# Nanobody design against the CapF C-terminal domain-containing protein

The target is the capsular polysaccharide assembling protein CapF C-terminal domain-containing protein from Micromonosporaceae.

Target sequence: MTPGFEITVEAEAGDPRGLAHSVSPKALAELGGVADVHLMTVVPGAVRGNHAHARKWEILAALHSDEWELHWCEPGGAPQHRTFTGRGSVTVMVPPFVAHAVRNTGAADLTLTTLSPVAYDIDDPDIIPAPLT

Starting nanobody, numbered sequentially along the chain: QVQLVESGGGLVQPGGSLRLSCAASGFTFSDYIMNWYRQVPGQGLEWVTSIYLGGGTLYADSVKGRFTVSRDNPKSTVSLQMNSLKPEDTGVYYCMAWNLERGDDYHWGQGTQVTVSS

A model of the two together, with the target as the first chain:
Amino acid sequence: MTPGFEITVEAEAGDPRGLAHSVSPKALAELGGVADVHLMTVVPGAVRGNHAHARKWEILAALHSDEWELHWCEPGGAPQHRTFTGRGSVTVMVPPFVAHAVRNTGAADLTLTTLSPVAYDIDDPDIIPAPLT
Amino acid sequence: QVQLVESGGGLVQPGGSLRLSCAASGFTFSDYIMNWYRQVPGQGLEWVTSIYLGGGTLYADSVKGRFTVSRDNPKSTVSLQMNSLKPEDTGVYYCMAWNLERGDDYHWGQGTQVTVSS
């Protein structure tokens, strides 16, 4: 059974130096290689994503110190969301055609990293807009 | 005020063709990915096609080879040429503009009805 959309949560607060999160070897193997890595922040009130990919899998890795929401919608399914609070880290495995978005509902910046098996190509970005939030 | 206005819908027989157009105003058209969706009776909203800033296109498998999307940035229009139409293509077709750089910056048109029927 090939895994599909999956949320993996680390609820630990880290240590006095902060948080550290490793994307598992299993998740990296399922991704099928890493040709693109984006590191970004999501400021309070902002949304990133609101799209699906037609061909590629993607990993989203979030480090958070305040509240945020993950929104998603599987093909043929109903939109869903999940709220994360406090300090922690989350890995999300996103298959093709699963719409996803991240909304920062907290008061602190959210750190988001995306891993992709295909380098970004502005002429063929493999993006289907899919507003969720 | 942002507006997207679709036109060109109508009644057509199976195997026929229609050309939809979407006229945009109130935003910088060349900064937006332009998209067509359809609401098919008894189903949810279905993505049909996208056309990107540089002119690249992507199609749903159900329409690939039959539909062609194009954009005219000076005229702020996107068009959908629909050939070899089938009864399952019946629905309300919506134009949608989305700014990739701002995940919550999207705008919908009001829709145009396409009916494919004998």
């Amino acid at each position: 059974m090939t895994p599909g959309f999956e949320i993996t949560v680390e609820a630990e607060a880290g240590d006095p130096r902060g948080l550290a999160h490793s994307v598992s070897p299993k998740a990296l193997a399922e991704l099928g290689g890493v040709a693109d890595v984006h590191l970004m922040t999501v400021v309070p009130g902002a949304v990133r994503g609101n799209h699906a990919h037609a061909r590629k899998w993607e990993i989203l890795a979030a480090l958070h110190s305040d509240e945020w929401e993950l929104h998603w919608c599987e093909p043929g399914g109903a939109p869903q969301h999940r709220t994360f609070t406090g300090r922690g880290s989350v890995t999300v495995m996103v298959p093709p055609f699963v719409a996803h978005a991240v909304r920062n509902t907290g008061a602190a910046d959210l750190t988001l990293t995306t891993l992709s098996p295909v380098a970004y190509d502005i002429d063929d970005p493999d993006i289907i807009p899919a507003p969720l939030t | 005020q942002v507006q997207l206005v679709e036109s060109g819908g109508g009644l057509v027989q199976p195997g026929g063709s229609l050309r939809l157009s979407c006229a945009a105003s109130g935003f910088t058209f060349s900064d937006y990915i332009m998209n067509w969706y359809r609401q098919v009776p008894g189903q949810g909203l279905e993505w049909v096609t996208s056309i990107y800033l540089g002119g690249g296109t992507l199609y749903a498998d159900s329409v690939k080879g039959r539909f062609t999307v194009s954009r005219d940035n000076p005229k702020s229009t996107v068009s959908l040429q629909m050939n070899s139409l089938k009864p399952e293509d019946t629905g309300v077709y919506y134009c949608m503009a989305w700014n990739l750089e701002r995940g919550d910056d999207y705008h919908w048109g009001q829709g145009t009805q396409v009916t494919v029927s004998s």

All structures and binding outcomes here come from computed models of the complex, not from measurements.

## Round 1: G103S/Y106W

The paired CDR3 changes G103S/Y106W bring a large predicted gain in binding. The binder's G103 offers only a backbone hydrogen bond to the target's N50. Serine keeps that bond, adds one to the backbone of target V47, and packs against target R48 and G49. A small polar side chain is well suited to reaching exposed backbone at close range.

At binder position 106, both tyrosine and tryptophan rest on target P131, and the larger ring may cover the proline better. Because the changes arrive together, neither can take the credit alone. Both enter the working design.

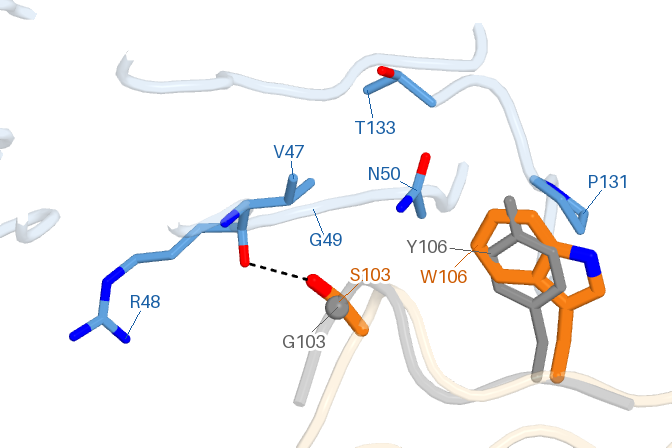
G103S/Y106W with target V47, R48, G49, N50, P131 and T133, showing old side chains in gray, new ones in orange and target residues in blue. These views use one predicted model apiece and draw its polar contacts as dashes; a bond that most other predictions lack is treated as absent in the text.

## Round 2: G56L

G56L, in CDR2, is predicted to strongly disfavor binding. The glycine only grazes target D123, whereas leucine packs against target D124. The new contact sets a hydrophobic group beside an acidic residue that prefers water or a polar partner. Glycine also permits backbone angles that other residues adopt poorly, so the loop may pay for losing it. The working design keeps G56.

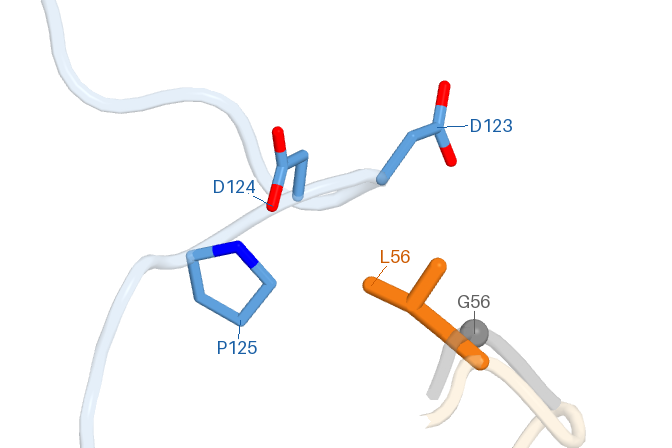
G56L beside target D123, D124 and P125.

## Round 3: W98L

Next comes W98L in CDR3, which hurts predicted binding badly. The tryptophan spans target N50, I127 and P129, linking two stretches that lie far apart in the target's sequence. Leucine retains only P129. The likely reading is that this site needs a broad, flat side chain, and that a branched aliphatic one cannot bridge the same gap. W98 stays.

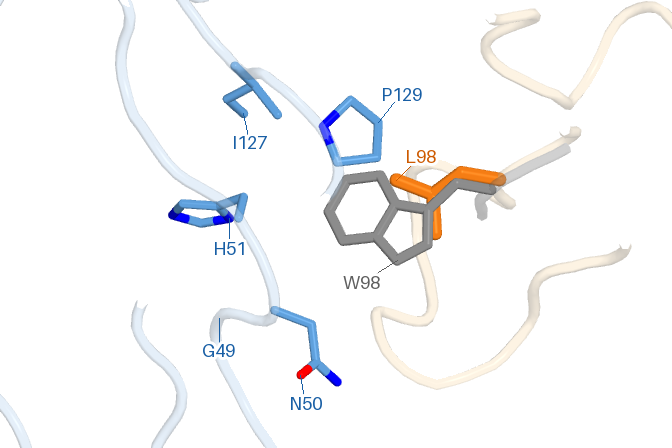
W98L among target G49, N50, H51, I127 and P129.

## Round 4: Y52L

Following Y52L in CDR2, the modelled complex shows severely impaired binding. The binder's Y52 does two jobs, packing on target P125 and hydrogen bonding to the backbone of target I127. With leucine, the nanobody cannot be placed on the target with confidence, so there are no new contacts to interpret. Leucine has neither a ring nor a hydroxyl, and the loss of either could matter. The change is dropped.

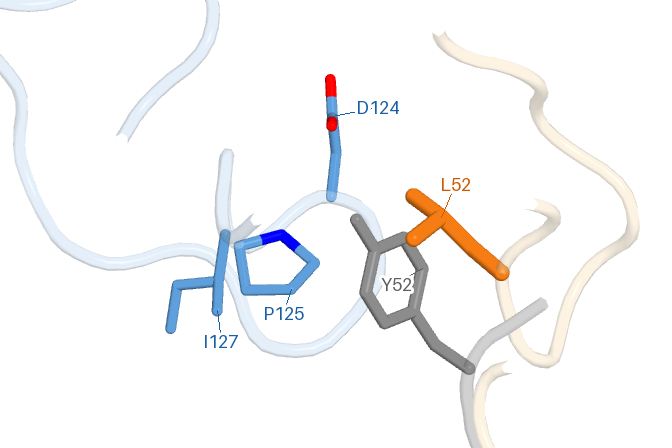
Y52L near target D124, P125 and I127.

## Round 5: N35Q

N35Q, in CDR1, greatly weakens predicted binding. Both asparagine and glutamine pack on target P129, and the only contact lost is elsewhere, between binder W98 and target I127. That difference does not clearly account for so large a drop. Glutamine carries the same amide one methylene farther out, which may be too far in a snug site. The working design retains N35.

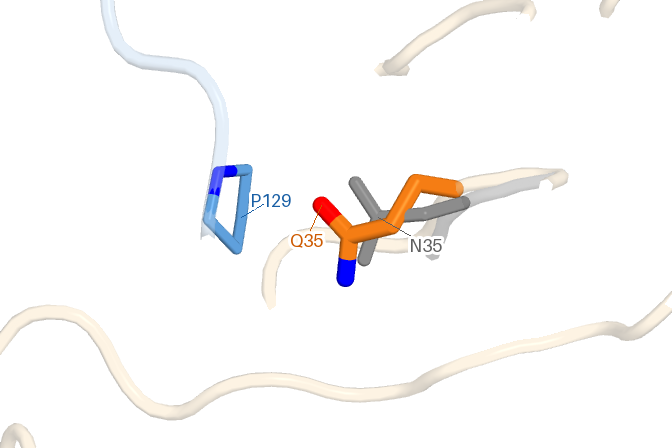
N35Q next to target P129.

## Round 6: Y52R

For Y52R, the predicted consequence is a large loss of binding. The tyrosine's packing on target P125 and its bond to the I127 backbone again give way to a model with no reliable placement. Arginine can donate hydrogen bonds, and the target's acidic D123 and D124 are nearby, but this is evidently not enough. With both a hydrophobic and a charged replacement faring poorly, the site probably depends on a rigid ring that holds a polar group in position. Y52 is kept.

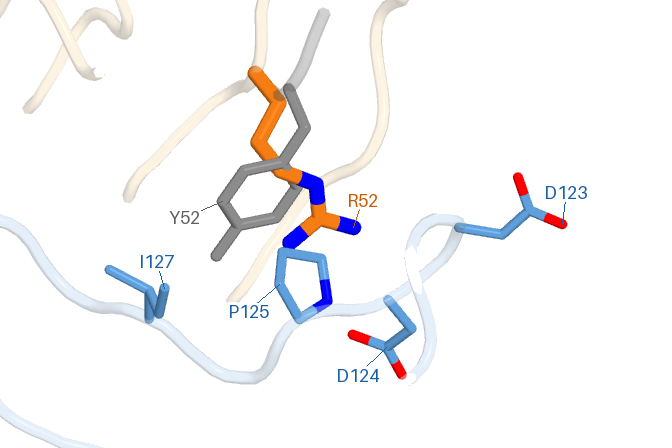
Y52R near target D123, D124, P125 and I127.

## Round 7: S103L

S103L, within CDR3, heavily disfavors binding in the prediction. The serine sits close against the target stretch from V47 to N50, with hydrogen bonds at both ends. The leucine variant yields no trustworthy arrangement of the complex. Leucine is bulkier and has no side-chain donor, so it plausibly crowds the target backbone while offering it no polar partner. S103 remains in the working design.

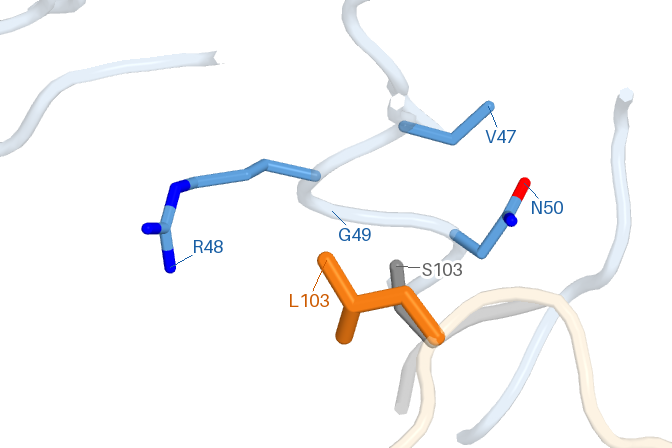
S103L alongside target V47, R48, G49 and N50.

## Round 8: G56M

Consider G56M, which is computed to hurt binding considerably. Where glycine brushes target D123, methionine brushes both D123 and D124 without packing firmly on either. These faint contacts do not explain the loss. Since flexible methionine fares poorly just as branched leucine does, the cause may be the loss of glycine's backbone freedom, or the mismatch between any greasy side chain and this acidic loop. G56 stays.

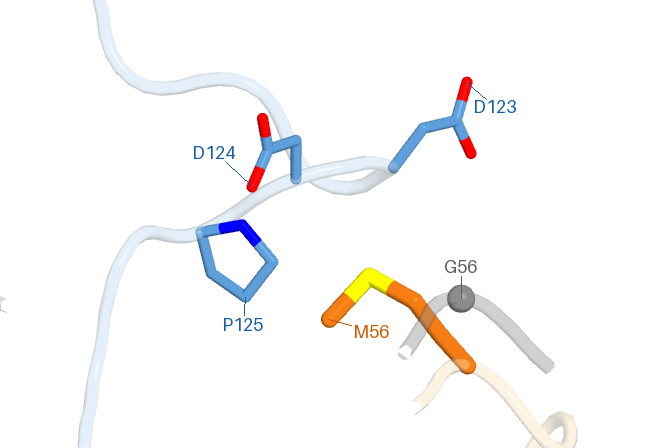
G56M beside target D123, D124 and P125.

## Round 9: L58V

After L58V in CDR2, predicted binding is much poorer. Leucine packs on target A54, while the shorter valine makes only glancing contact with A54 and R55. The binder's framework residue W47 picks up a contact with target F97, but the design still falls well behind. Both side chains are hydrophobic, so reach is the likely issue: alanine projects very little, and the binder has to cover the distance. L58 is retained.

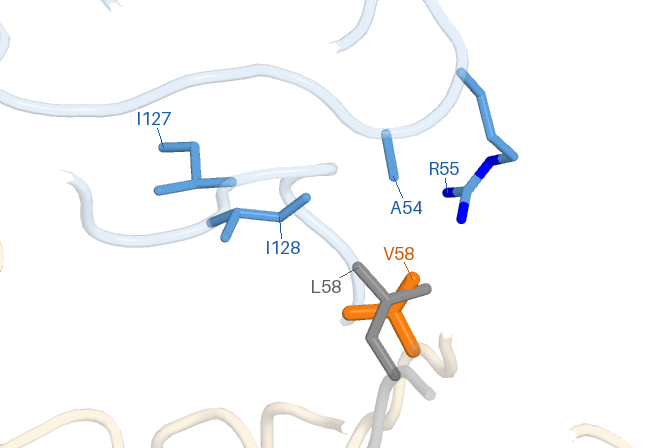
L58V with target A54, R55, I127 and I128.

## Round 10: S103F

S103F sharply weakens binding in the model. Phenylalanine packs on target H51, but gives up serine's hydrogen bonds to V47 and N50 and its packing on R48 and G49. The neighbors adjust too, as binder W106 gains contact with target N50 and binder W98 loses it. Together with the leucine result, this suggests that a large nonpolar residue at 103 disrupts the close fit of CDR3 to the target backbone. The working design keeps serine.

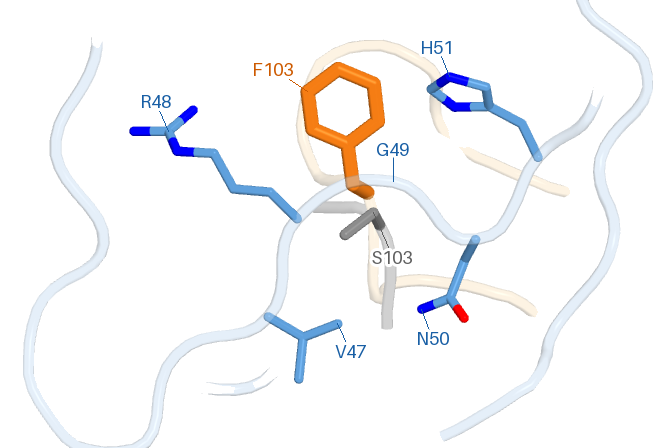
S103F alongside target V47, R48, G49, N50 and H51.

## Round 11: N35I

The computed effect of N35I on complex formation is a large loss. Asparagine packs on target P129, and a hydrophobic residue might seem a natural partner for proline, yet the isoleucine variant settles into no dependable binding position. Isoleucine branches close to the backbone and lacks the amide, while glutamine keeps the amide but is longer. Both results fit a site that needs asparagine's compact shape, perhaps also its polarity. N35 stays.

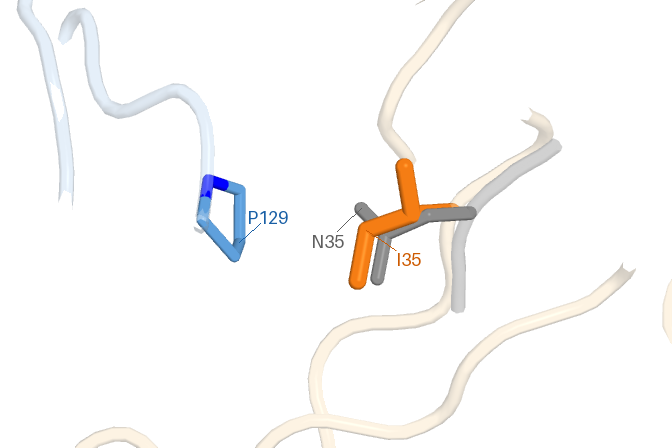
N35I next to target P129.

## Round 12: D104Y

D104Y, in CDR3, is expected to be strongly unfavorable for binding. Aspartate lies at the fringe of target V47, N50 and T133, and tyrosine touches the same residues just as lightly. The contacts therefore leave the drop unexplained. They do show that extra bulk alone does not produce packing here, possibly because a rigid ring cannot turn toward the surface. The change is not carried forward.

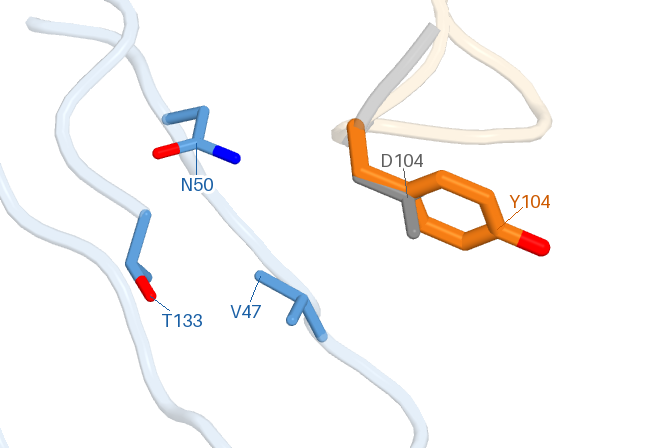
D104Y near target V47, N50 and T133.

## Round 13: W106L

Take W106L, which does substantial harm to predicted binding. Leucine still packs on target P131, as tryptophan does, but the surrounding interface loosens. Binder M96 loses P131, binder W98 loses N50, and binder S103 loses its backbone hydrogen bond to N50. The large ring thus appears to support the arrangement of CDR3 as well as covering the proline. This argues for an aromatic residue at 106, although it does not separate tryptophan from the original tyrosine. W106 is kept.

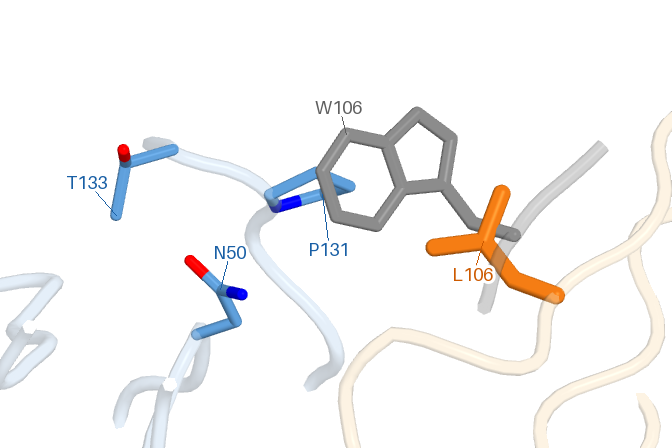
W106L with target N50, P131 and T133.

## Round 14: W98F

Following W98F, the complex shows improved predicted binding. Phenylalanine keeps the tryptophan's packing on target N50 and P129 and lets go of I127. No contact is added, so the contacts alone do not explain the gain, though the smaller ring may fit with less strain.

The comparison with leucine is informative. Both replacements lose I127, but only phenylalanine still reaches N50. An aromatic bridge between N50 and P129 therefore seems to be what matters at this position. W98F joins G103S/Y106W in the working design.

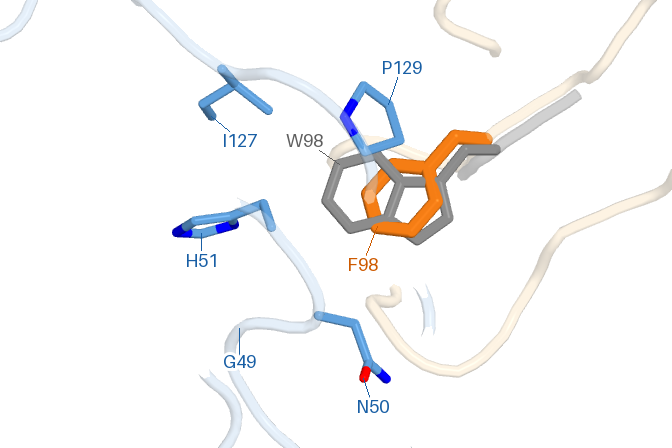
W98F among target G49, N50, H51, I127 and P129.

## Round 15: D104R

D104R strengthens predicted binding. In the current working design, the aspartate only skims target N50. Arginine packs on target V47 and T133, probably because its long, flexible chain can lie along a surface that neither aspartate nor tyrosine engages well. It also comes close to the target's R103, a like charge, so the gain is unlikely to reflect attraction to that residue.

Other contacts shift with it. Binder L100 gains packing on target I127, binder W106 on N50, and the binder's framework residue W108 on P131. Meanwhile, binder S103 loses its packing on R48 and G49 and its backbone bond to N50. The benefit may come from this wider resettling as much as from the arginine itself. D104R is carried forward.

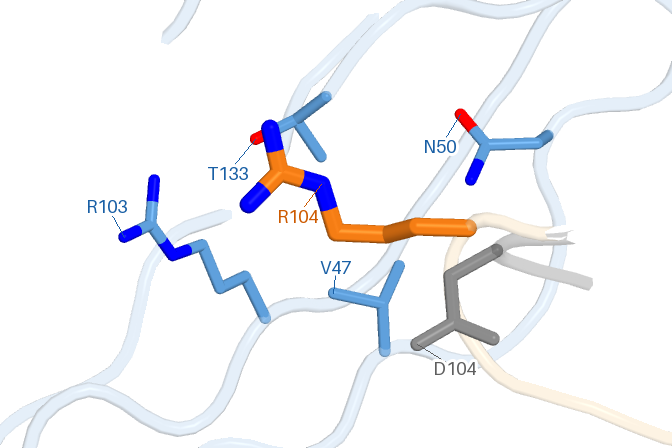
D104R with target V47, N50, R103 and T133.

## Round 16: N35Q

Repeated with F98 and R104 in place, N35Q again gives a large predicted loss of binding. Glutamine packs on target P129 just as asparagine does, and the contacts offer no explanation. The same result with either tryptophan or phenylalanine at 98 suggests that the preference belongs to position 35 itself. The working design keeps N35.

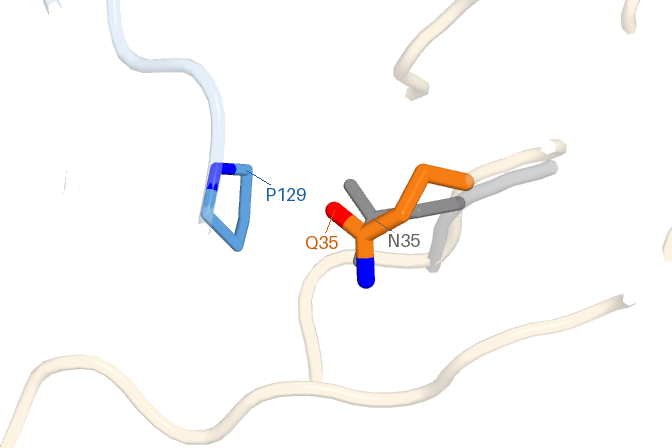
N35Q next to target P129.

## The resulting design

The best design carries W98F/G103S/D104R/Y106W, all in CDR3. It is predicted to bind far better than the starting nanobody, and its interface is modelled with confidence.

Final sequence: QVQLVESGGGLVQPGGSLRLSCAASGFTFSDYIMNWYRQVPGQGLEWVTSIYLGGGTLYADSVKGRFTVSRDNPKSTVSLQMNSLKPEDTGVYYCMAFNLERSRDWHWGQGTQVTVSS

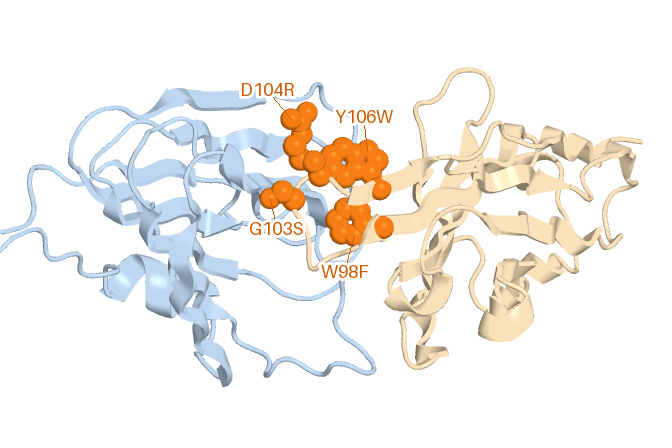
The whole final complex, with the target in pale blue, the binder in pale orange and the side chains that differ from the start as orange spheres.

## What this target wants from a binder

The predictions favor a binder that covers the target's proline-rich loop from P125 to P131 while also reaching V47 and N50. Target P129 is central: binder N35, M96 and F98 pack on it, and Y37 hydrogen bonds to its backbone. Binder M96, W106 and W108 cover P131, W47 rests on I128, and L100 meets I127. Positions 37, 47, 96, 100 and 108 are not varied here, so their role rests on modelled contacts alone.

Aromatic side chains are favored at three binder positions: tyrosine at 52 for target P125 and the I127 backbone, phenylalanine at 98 between N50 and P129, and tryptophan at 106 against N50 and P131. Leucine is a poor substitute at all three, as is arginine at 52.

Elsewhere, the models favor a close match of size and reach. Binder position 35 prefers asparagine to glutamine or isoleucine, and 56 prefers glycine to the hydrophobic residues tried beside the acidic loop. Position 58 needs leucine's length to meet target A54. Position 103 suits a small polar serine bonded to the target's V47 backbone, with bulky nonpolar residues best avoided. At 104, flexible arginine is favored over aspartate or tyrosine, despite the positive charge nearby on the target.